Student: The site on this target, an SH3b domain-containing protein from Streptomyces, includes the only tryptophan in its sequence: MKARLAAAVSAATASAALITLATATGANADSSGSQVTTYPNAFYGTAKGGTGGLILRDRAGNPTASGIGEGTRFKIEATCFRADGVELLKVVQTEPGGWGKLYEGYVRRAFANVPPSLPC

The starting design is a helical minibinder of 73 residues: MEKIIKKLMKTPQAIYLRFFSMELKMAKSRKQAKKIFKSYKKLMKKLEKTSKEKKIYKKLLKVVKYTEKKVLN

The two are predicted to dock like this:
């Protein structure tokens, strides 16, 4: 099962992808914060490079029709959430640059740049 | 199927296909894969009914269903 699942997932992804999961080559020299509404003592994050943004999700981790743009900082309101073993962040988009009608929800932590001081 | 995927990758909705693919690559179990298929099918069906881009979401749903058959069968 695990070997079959892994092989099938790889084949399906190869069929889906001209997209390679990019290893972020760490030149994130983009100045964060150029049009940021910042609250004192707030934690902020961004989408990891190459994602194209972050899909906003419900608390169970299901994707929604909304998301946060790759170049947009988002406020992190809460951490330490898991859904089926997947770590999520509760976030609010405080700047323009997303899509869809929602401005808040959850994102997968694995695809976010977060400050090292972030709890959990 | 590859032709459909290539066309989808040129649309703004390609982000959903990217995340669908990345999440499947990261799935550690058949159970996690089933949840990914269920959640993306549900979203694509909803958007097919409510979006002006019905044809794009119909094609995205087709890709998700095709991938599900290849992975779970």
């Amino acid at each position: 099962m695990k070997a079959r699942l892994a092989a099938a997932v790889s084949a399906a992804t190869a069929s889906a992808a001209l997209i390679t999961l990019a290893t972020a080559t760490g030149a994130n020299a983009d100045s964060s914060g150029s049009q940021v509404t910042t609250y004192p003592n707030a934690f902020y994050g961004t989408a990891k490079g190459g994602t194209g943004g972050l899909i906003l999700r419900d608390r169970a981790g299901n994707p929604t029709a909304s998301g946060i743009g790759e170049g947009t900082r988002f406020k992190i309101e809460a951490t330490c959430f898991r859904a089926d073993g997947v770590e999520l962040l509760k976030v609010v988009q405080t700047e323009p640059g997303g899509w869809g009608k929602l401005y808040e929800g959850y994102v997968r932590r694995a695809f976010a740049n977060v400050p090292p001081s972030l709890p959990c | 199927m590859e032709k459909i995927i290539k066309k989808l990758m040129k649309t703004p909705q390609a982000i959903y296909l990217r995340f669908f693919s990345m999440e499947l690559k990261m799935a550690k179990s058949r159970k996690q894969a089933k949840k990914i298929f269920k959640s993306y099918k549900k979203l694509m069906k909803k958007l097919e009914k409510t979006s002006k881009e019905k044809k794009i979401y119909k094609k995205l749903l087709k890709v998700v269903k095709y991938t599900e058959k290849k992975v779970l069968n």

Tutor: That tryptophan, W99, sits in a loop against the binder's second helix. Every structure and outcome here is computed, with nothing measured. Substitutions are always in the binder, and each mutant is built on and compared with the best design so far.

Student: Take F to Y at position 19, K to T at 25 and S to F at 39. F19 lies against the target's T51, G53, L54, I55 and F111, K25 against T13, and S39 against N62 and P63. What happens to engagement?

Tutor: It probably becomes far weaker. No reliable pose emerges. A hydroxyl may fit poorly in F19's largely nonpolar niche, but any of the three could be responsible.

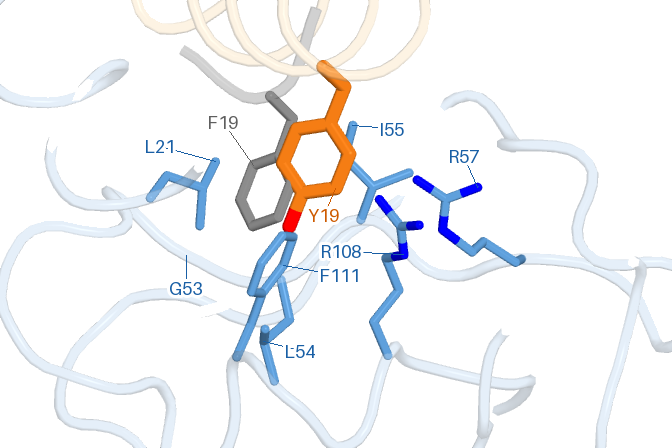
F to Y at position 19 near the target's L54, I55 and F111, with the old side chain gray, the new one orange and target residues blue. The close-ups each come from a single predicted structure, whose polar contacts are dashed; some don't hold up in repeat predictions, and the text doesn't count them.

Student: Loop residue S29 only grazes the target's L5. Is S to M at position 29 a gain, a loss or neutral?

Tutor: A large predicted loss, with no dependable placement. So faint a contact doesn't explain it; perhaps serine helps shape the binder's turn.

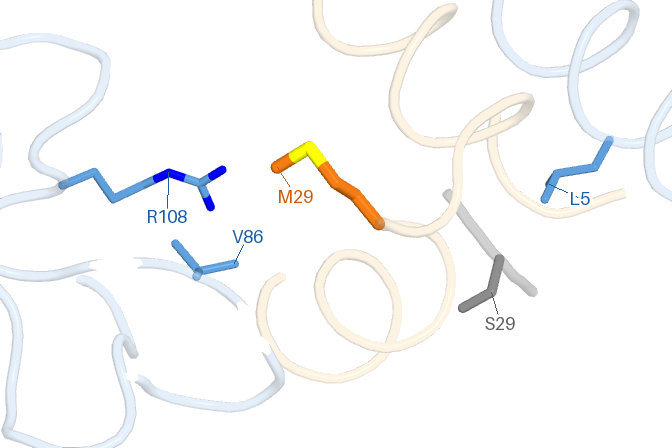
S to M at position 29, overlaid on the earlier pose near the target's L5, V86 and R108.

Student: Should I worry about combining that with Y to F at positions 16 and 40? Y16 rests on the target's I55 and A65 and hydrogen-bonds to W99 and the backbone of T64 and A65. Y40 touches P63.

Tutor: Yes, binding is predicted to worsen greatly, and the pose is uncertain. Phenylalanine lacks the hydrogen-bonding hydroxyl, but M29 alone does comparable damage, so this says little about either tyrosine.

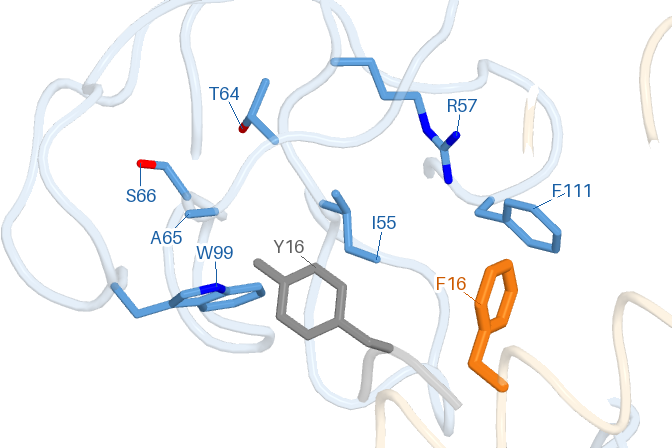
Y to F at position 16, overlaid on the earlier pose near the target's T64, A65 and W99.

Student: M26, in helix 2, leans on the target's F111. With M to F at position 26, does binding go down?

Tutor: Yes, predicted binding drops sharply. F26 still meets F111, but the binder shifts. Despite new contacts elsewhere, its I15 leaves the target's G52 and G53, and its Y16 loses the bond to T64. The rigid ring may be hard to accommodate.

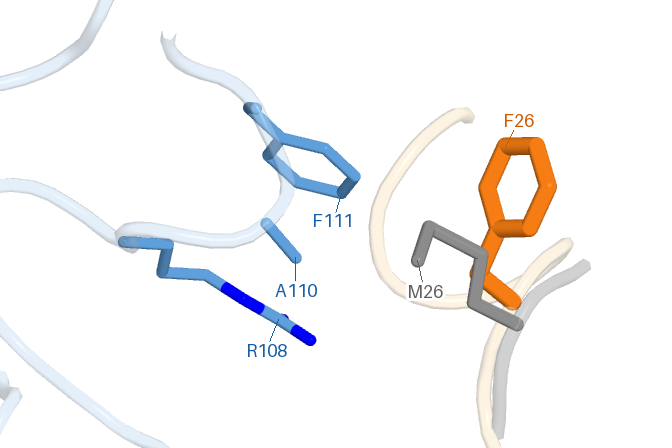
M to F at position 26 beside the target's R108, A110 and F111.

Student: Should I expect a boost from F to L at position 19 with M to L at 22? Both old residues touch the target's F111, and F19 also covers the stretch around L54.

Tutor: No, expect a steep decline, with no convincing pose. Leucine may fill these spaces poorly, though the two effects can't be separated.

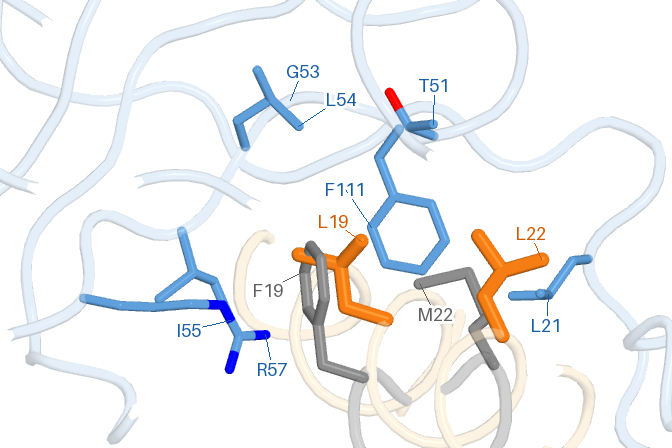
F to L at position 19 and M to L at 22 near the target's T51, I55 and F111.

Student: E23 forms salt bridges with the target's R57 and R108. How would E to D at position 23 fare?

Tutor: Likely better, and this becomes the best design so far. D23 keeps both bridges, and the shorter acid may draw helix 2 into a better position. The binder's R18 and M22 now reach the target's T51, and F19 reaches W99, although I15 and Y16 give up some contacts.

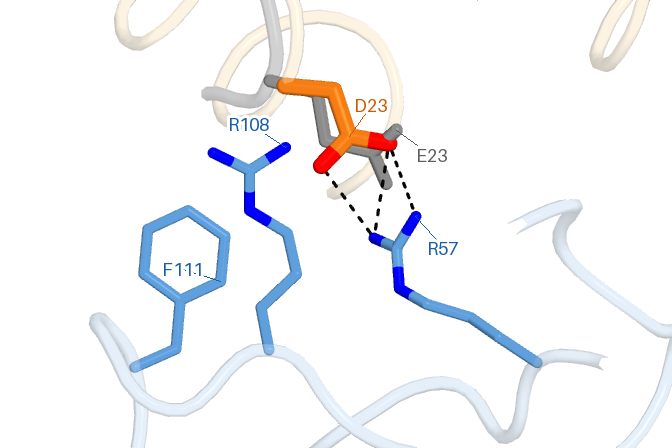
E to D at position 23 beside the target's R57 and R108, with the old binder overlaid on the new pose.

Student: In helix 3, Y40 touches the target's P63. What does Y to W at position 40 do to engagement?

Tutor: Probably little, so we keep tyrosine. W40 reaches I55 as well as P63, while the binder's S39 slips off P63. Those changes may cancel.

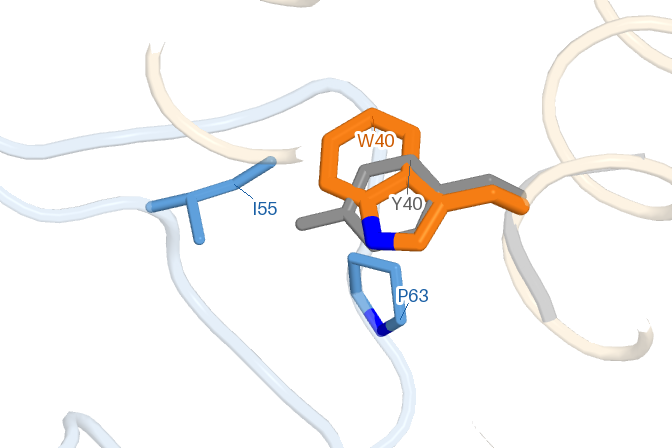
Y to W at position 40 beside the target's I55 and P63, with the old binder overlaid on the new pose.

Student: How would you label I to V at position 15, Y to V at 16 and R to L at 18? I15 touches the target's W99, Y16 holds I55 and A65, and R18 touches T51 and bonds to G50's backbone.

Tutor: A large predicted loss. Neither valine keeps a stable contact, and the leucine touches T51 without the hydrogen bond. The valines seem too short, though the blame can't be divided.

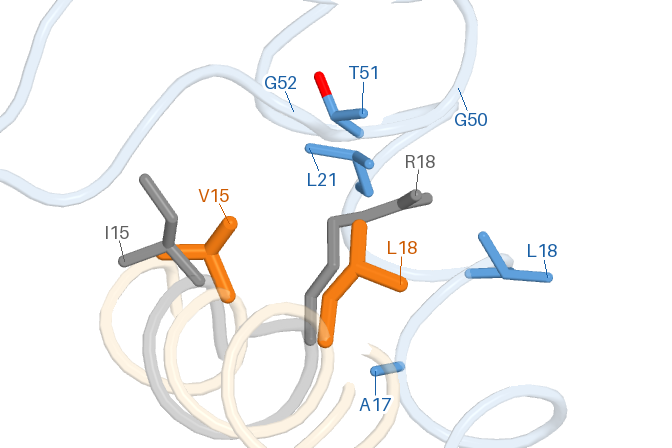
R to L at position 18 and I to V at 15 near the target's G50, T51 and G52, with the old binder overlaid on the new pose.

Student: Is there cause for concern with Y to L at position 16, R to E at 18 and F to Y at 19? Y16 and R18 start with those same contacts, and F19 meets the target's G53, L54, I55 and W99.

Tutor: Yes, predicted binding is far worse, with no trustworthy pose. Lost backbone hydrogen bonds could contribute, as could Y19, which again isn't tested alone.

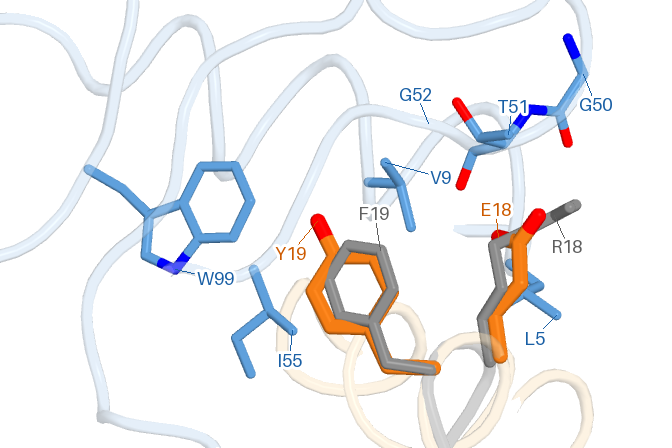
R to E at position 18 and F to Y at 19, overlaid on the earlier pose near the target's G50, T51 and I55.

Student: M22 touches the target's T51 and F111, while Y66, in helix 4, has no lasting contact. With M to W at position 22 and Y to N at 66, does binding fall?

Tutor: No, it is predicted to rise, and both carry forward. W22 keeps T51 and F111, and N66 makes no stable contact. The binder's I15 regains G52, Y16 bonds to W99 again, and F19 trades W99 for F111. The broad indole plausibly covers its patch better, but N66 may contribute indirectly.

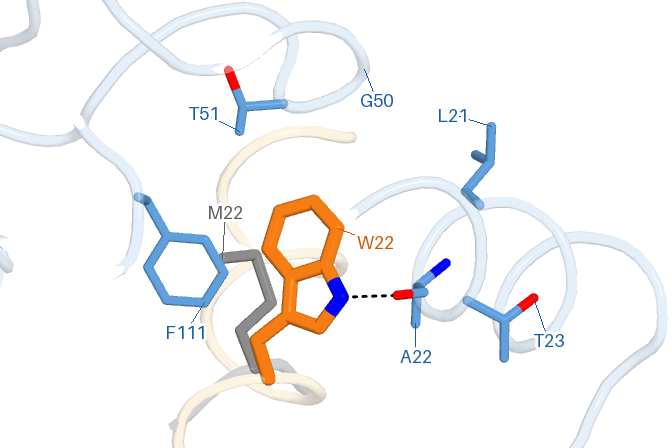
M to W at position 22 near the target's T51 and F111, with the old binder overlaid on the new pose.

Student: Would W to K at position 22 with M to E at 26 boost binding? W22 spans the target's T51 and F111, and M26 touches R108 and F111.

Tutor: No, expect a decline. K22 keeps both partners, but E26 touches only F111, forming no bridge to R108. The contacts just gained by I15, Y16 and F19 disappear. Lysine may be a poor replacement for a flat ring, though E26 could share the blame.

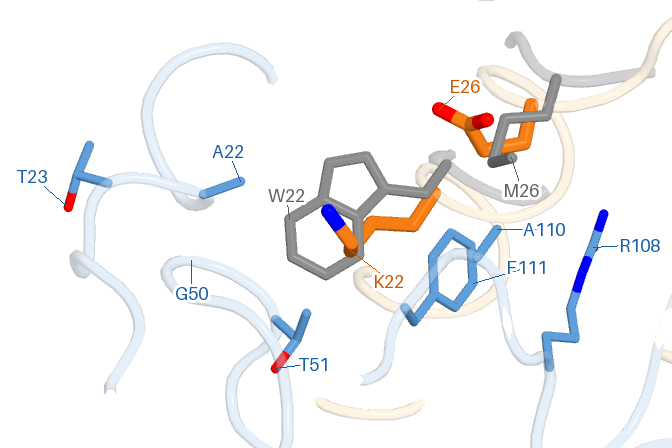
W to K at position 22 and M to E at 26 near the target's T51, R108 and F111.

Student: F19 now sits against the target's G53, L54, I55 and F111. How would F to H at position 19 compare?

Tutor: Likely worse. H19 hydrogen-bonds to G53's backbone and keeps I55 and F111, but loses L54. Here the new bond apparently doesn't repay the lost nonpolar packing.

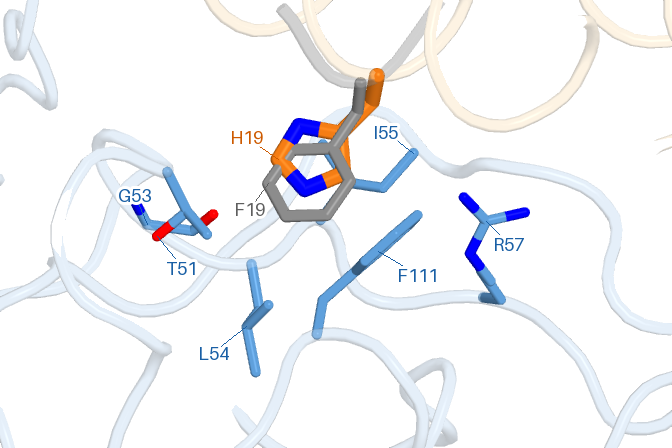
F to H at position 19 near the target's G53, L54, I55 and F111.

Student: What about F to H at position 19 with M to D at 26 and K to E at 70? F19 starts as before, M26 touches the target's R108 and F111, and K70 has no regular partner.

Tutor: Probably stronger engagement, making this the best design so far, with all three kept. H19 bonds to G53 and touches L54 and I55, D26 forms a salt bridge with R108, and E70 brushes A12. Since histidine alone hurts, its companions apparently make the difference. The new bridge is the likeliest reason, though it isn't isolated.

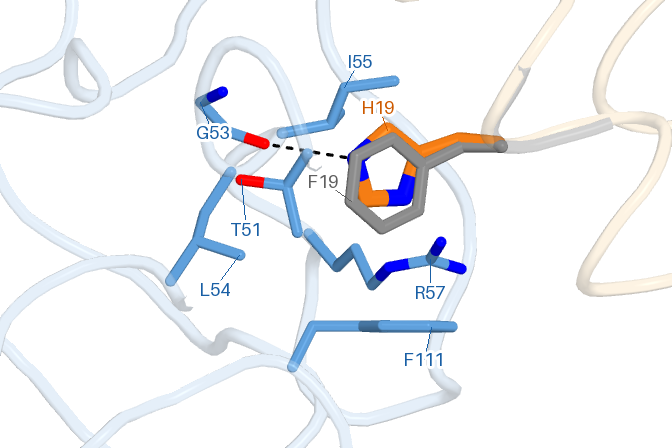
F to H at position 19 beside the target's G53, L54 and I55.

Student: Gain, loss or neutral for K to D at position 25 with K to Y at 35? K25 skims the target's V9, while K35 bridges to D84 and bonds to A60's backbone.

Tutor: A large predicted loss. The binder shifts, D25 grazes the target's K2 and A6, and Y35 bonds to N62 instead. Losing the charge pair with D84 may be the main cost.

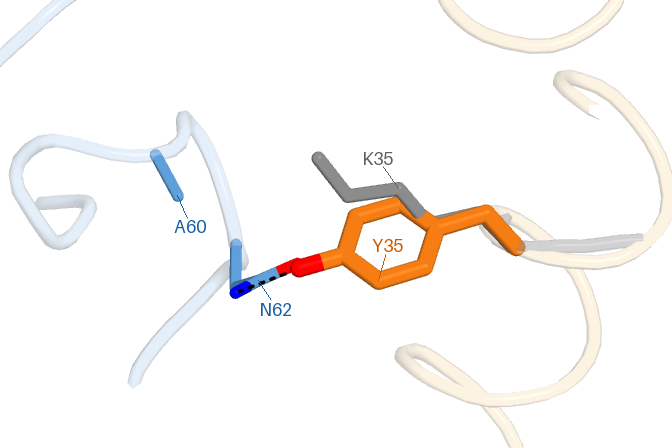
K to Y at position 35 near the target's A60 and N62, with the old binder overlaid on the new pose.

Student: L17, in helix 2, makes no consistent target contact. Should L to Q at position 17 worry me?

Tutor: Yes, predicted binding worsens greatly, and no credible pose remains. The contacts offer no explanation; leucine may support the binder's own fold.

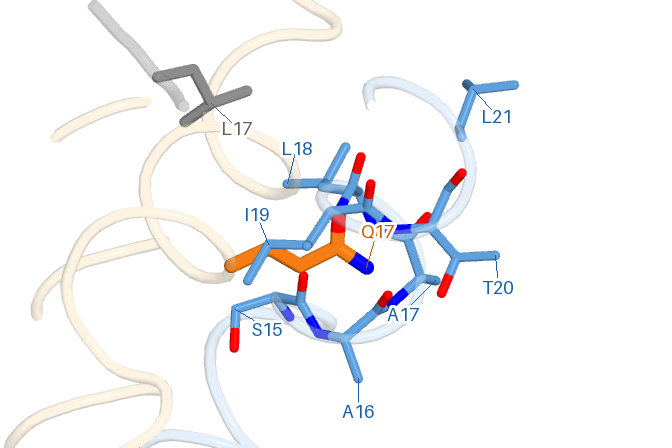
L to Q at position 17, overlaid on the earlier pose near the target's A17, L18 and L21.

Student: Does binding drop with Y to L at position 16 and K to Q at 28? Y16 touches the target's I55 and bonds to T64, A65 and W99, while K28 just brushes K2.

Tutor: Yes, it is predicted to drop. L16 keeps only I55, Q28 has no stable partner, and the binder's H19 loses its bond to G53 as the pose moves. Tyrosine's missing hydrogen bonds are the likelier cause.

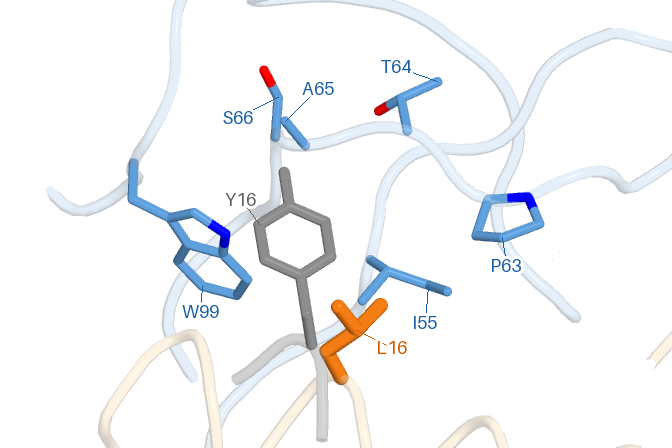
Y to L at position 16 near the target's I55, T64, A65 and W99.

Student: D23 pairs with the target's R57 and R108. Should I expect a boost from D to I at position 23?

Tutor: No, expect a severe decline, with no reliable pose. Isoleucine cannot form salt bridges, and both glutamate and aspartate do, so negative charge appears important here.

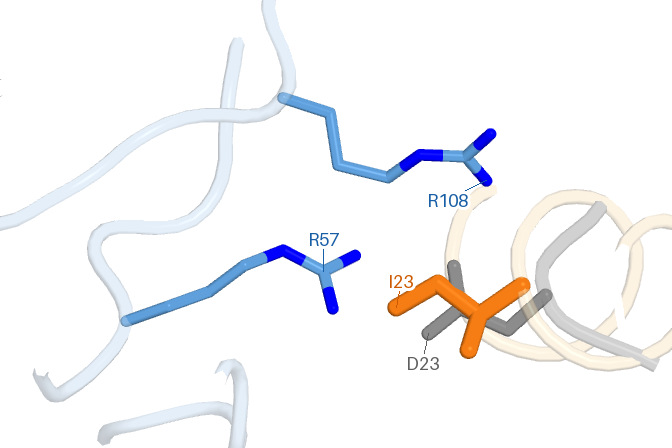
D to I at position 23, overlaid on the earlier pose beside the target's R57 and R108.

Student: How would W to K at position 22 with D to A at 26 fare? W22 covers the target's T51 and F111, and D26 bridges to R108.

Tutor: Likely far worse. K22 keeps only F111, A26 scarcely reaches R108, and the binder's Y16 loses its bond to T64. Removing the ring and the acid probably both matter.

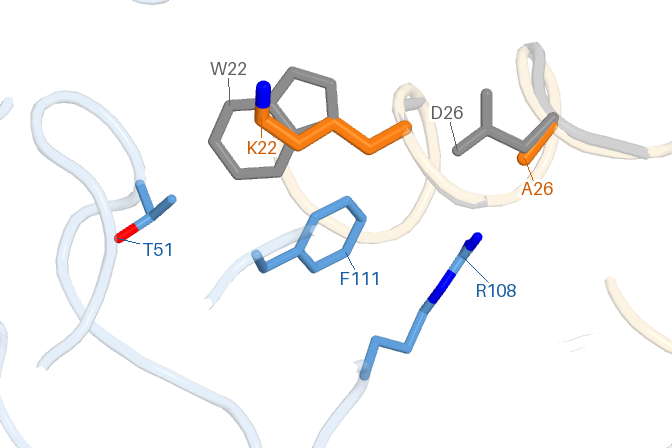
W to K at position 22 and D to A at 26 near the target's T51, R108 and F111, with the old binder overlaid on the new pose.

Student: L24 touches the target's V9, and R30 grazes L5. What follows from L to F at position 24 with R to Q at 30?

Tutor: Probably no real change in engagement, so neither is kept. F24 adds the target's S15 to V9, and Q30 still grazes L5. The binder's R18 gains a bond to T51 while Y16 loses one to T64, perhaps an even trade.

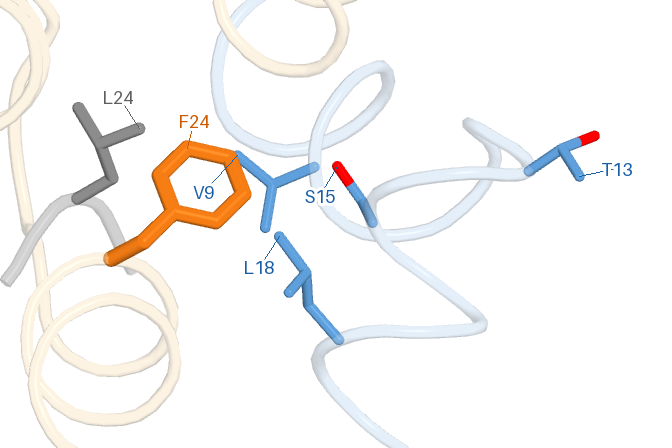
L to F at position 24 near the target's V9 and S15.

Student: Which design is best overall?

Tutor: The one carrying H19, W22, D23, D26, N66 and E70, predicted to bind far better than the start, with a confidently modelled interface: MEKIIKKLMKTPQAIYLRHFSWDLKDAKSRKQAKKIFKSYKKLMKKLEKTSKEKKIYKKLLKVVKNTEKEVLN

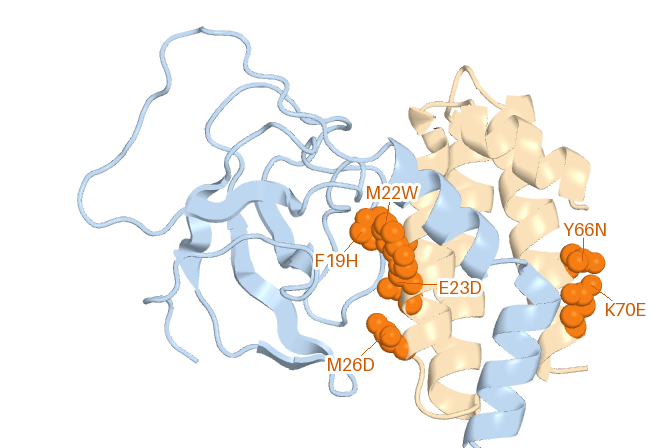
The final complex, with the target pale blue, the binder pale orange and side chains that differ from the start as orange spheres.

Student: So what does this target want?

Tutor: The predictions favor an interface carried by helix 2, with short acids at 23 and 26 facing the target's arginines: D23 for R57 and R108, D26 for R108. They favor tryptophan at 22 over T51 and F111, isoleucine at 15 against W99, and tyrosine at 16 bonding to W99 and the T64 and A65 backbone. Position 19 suits phenylalanine, or histidine when accompanied by D26 and E70. On helix 3, they favor lysine at 35 for the target's D84, and tyrosine or tryptophan at 40 over P63.

They argue against isoleucine at 23, phenylalanine at 26 and, from combined substitutions only, lysine at 22, tyrosine at 19 or smaller residues at 15 and 16. They also favor leaving the binder's L17 and S29 alone, although these have little contact with the target.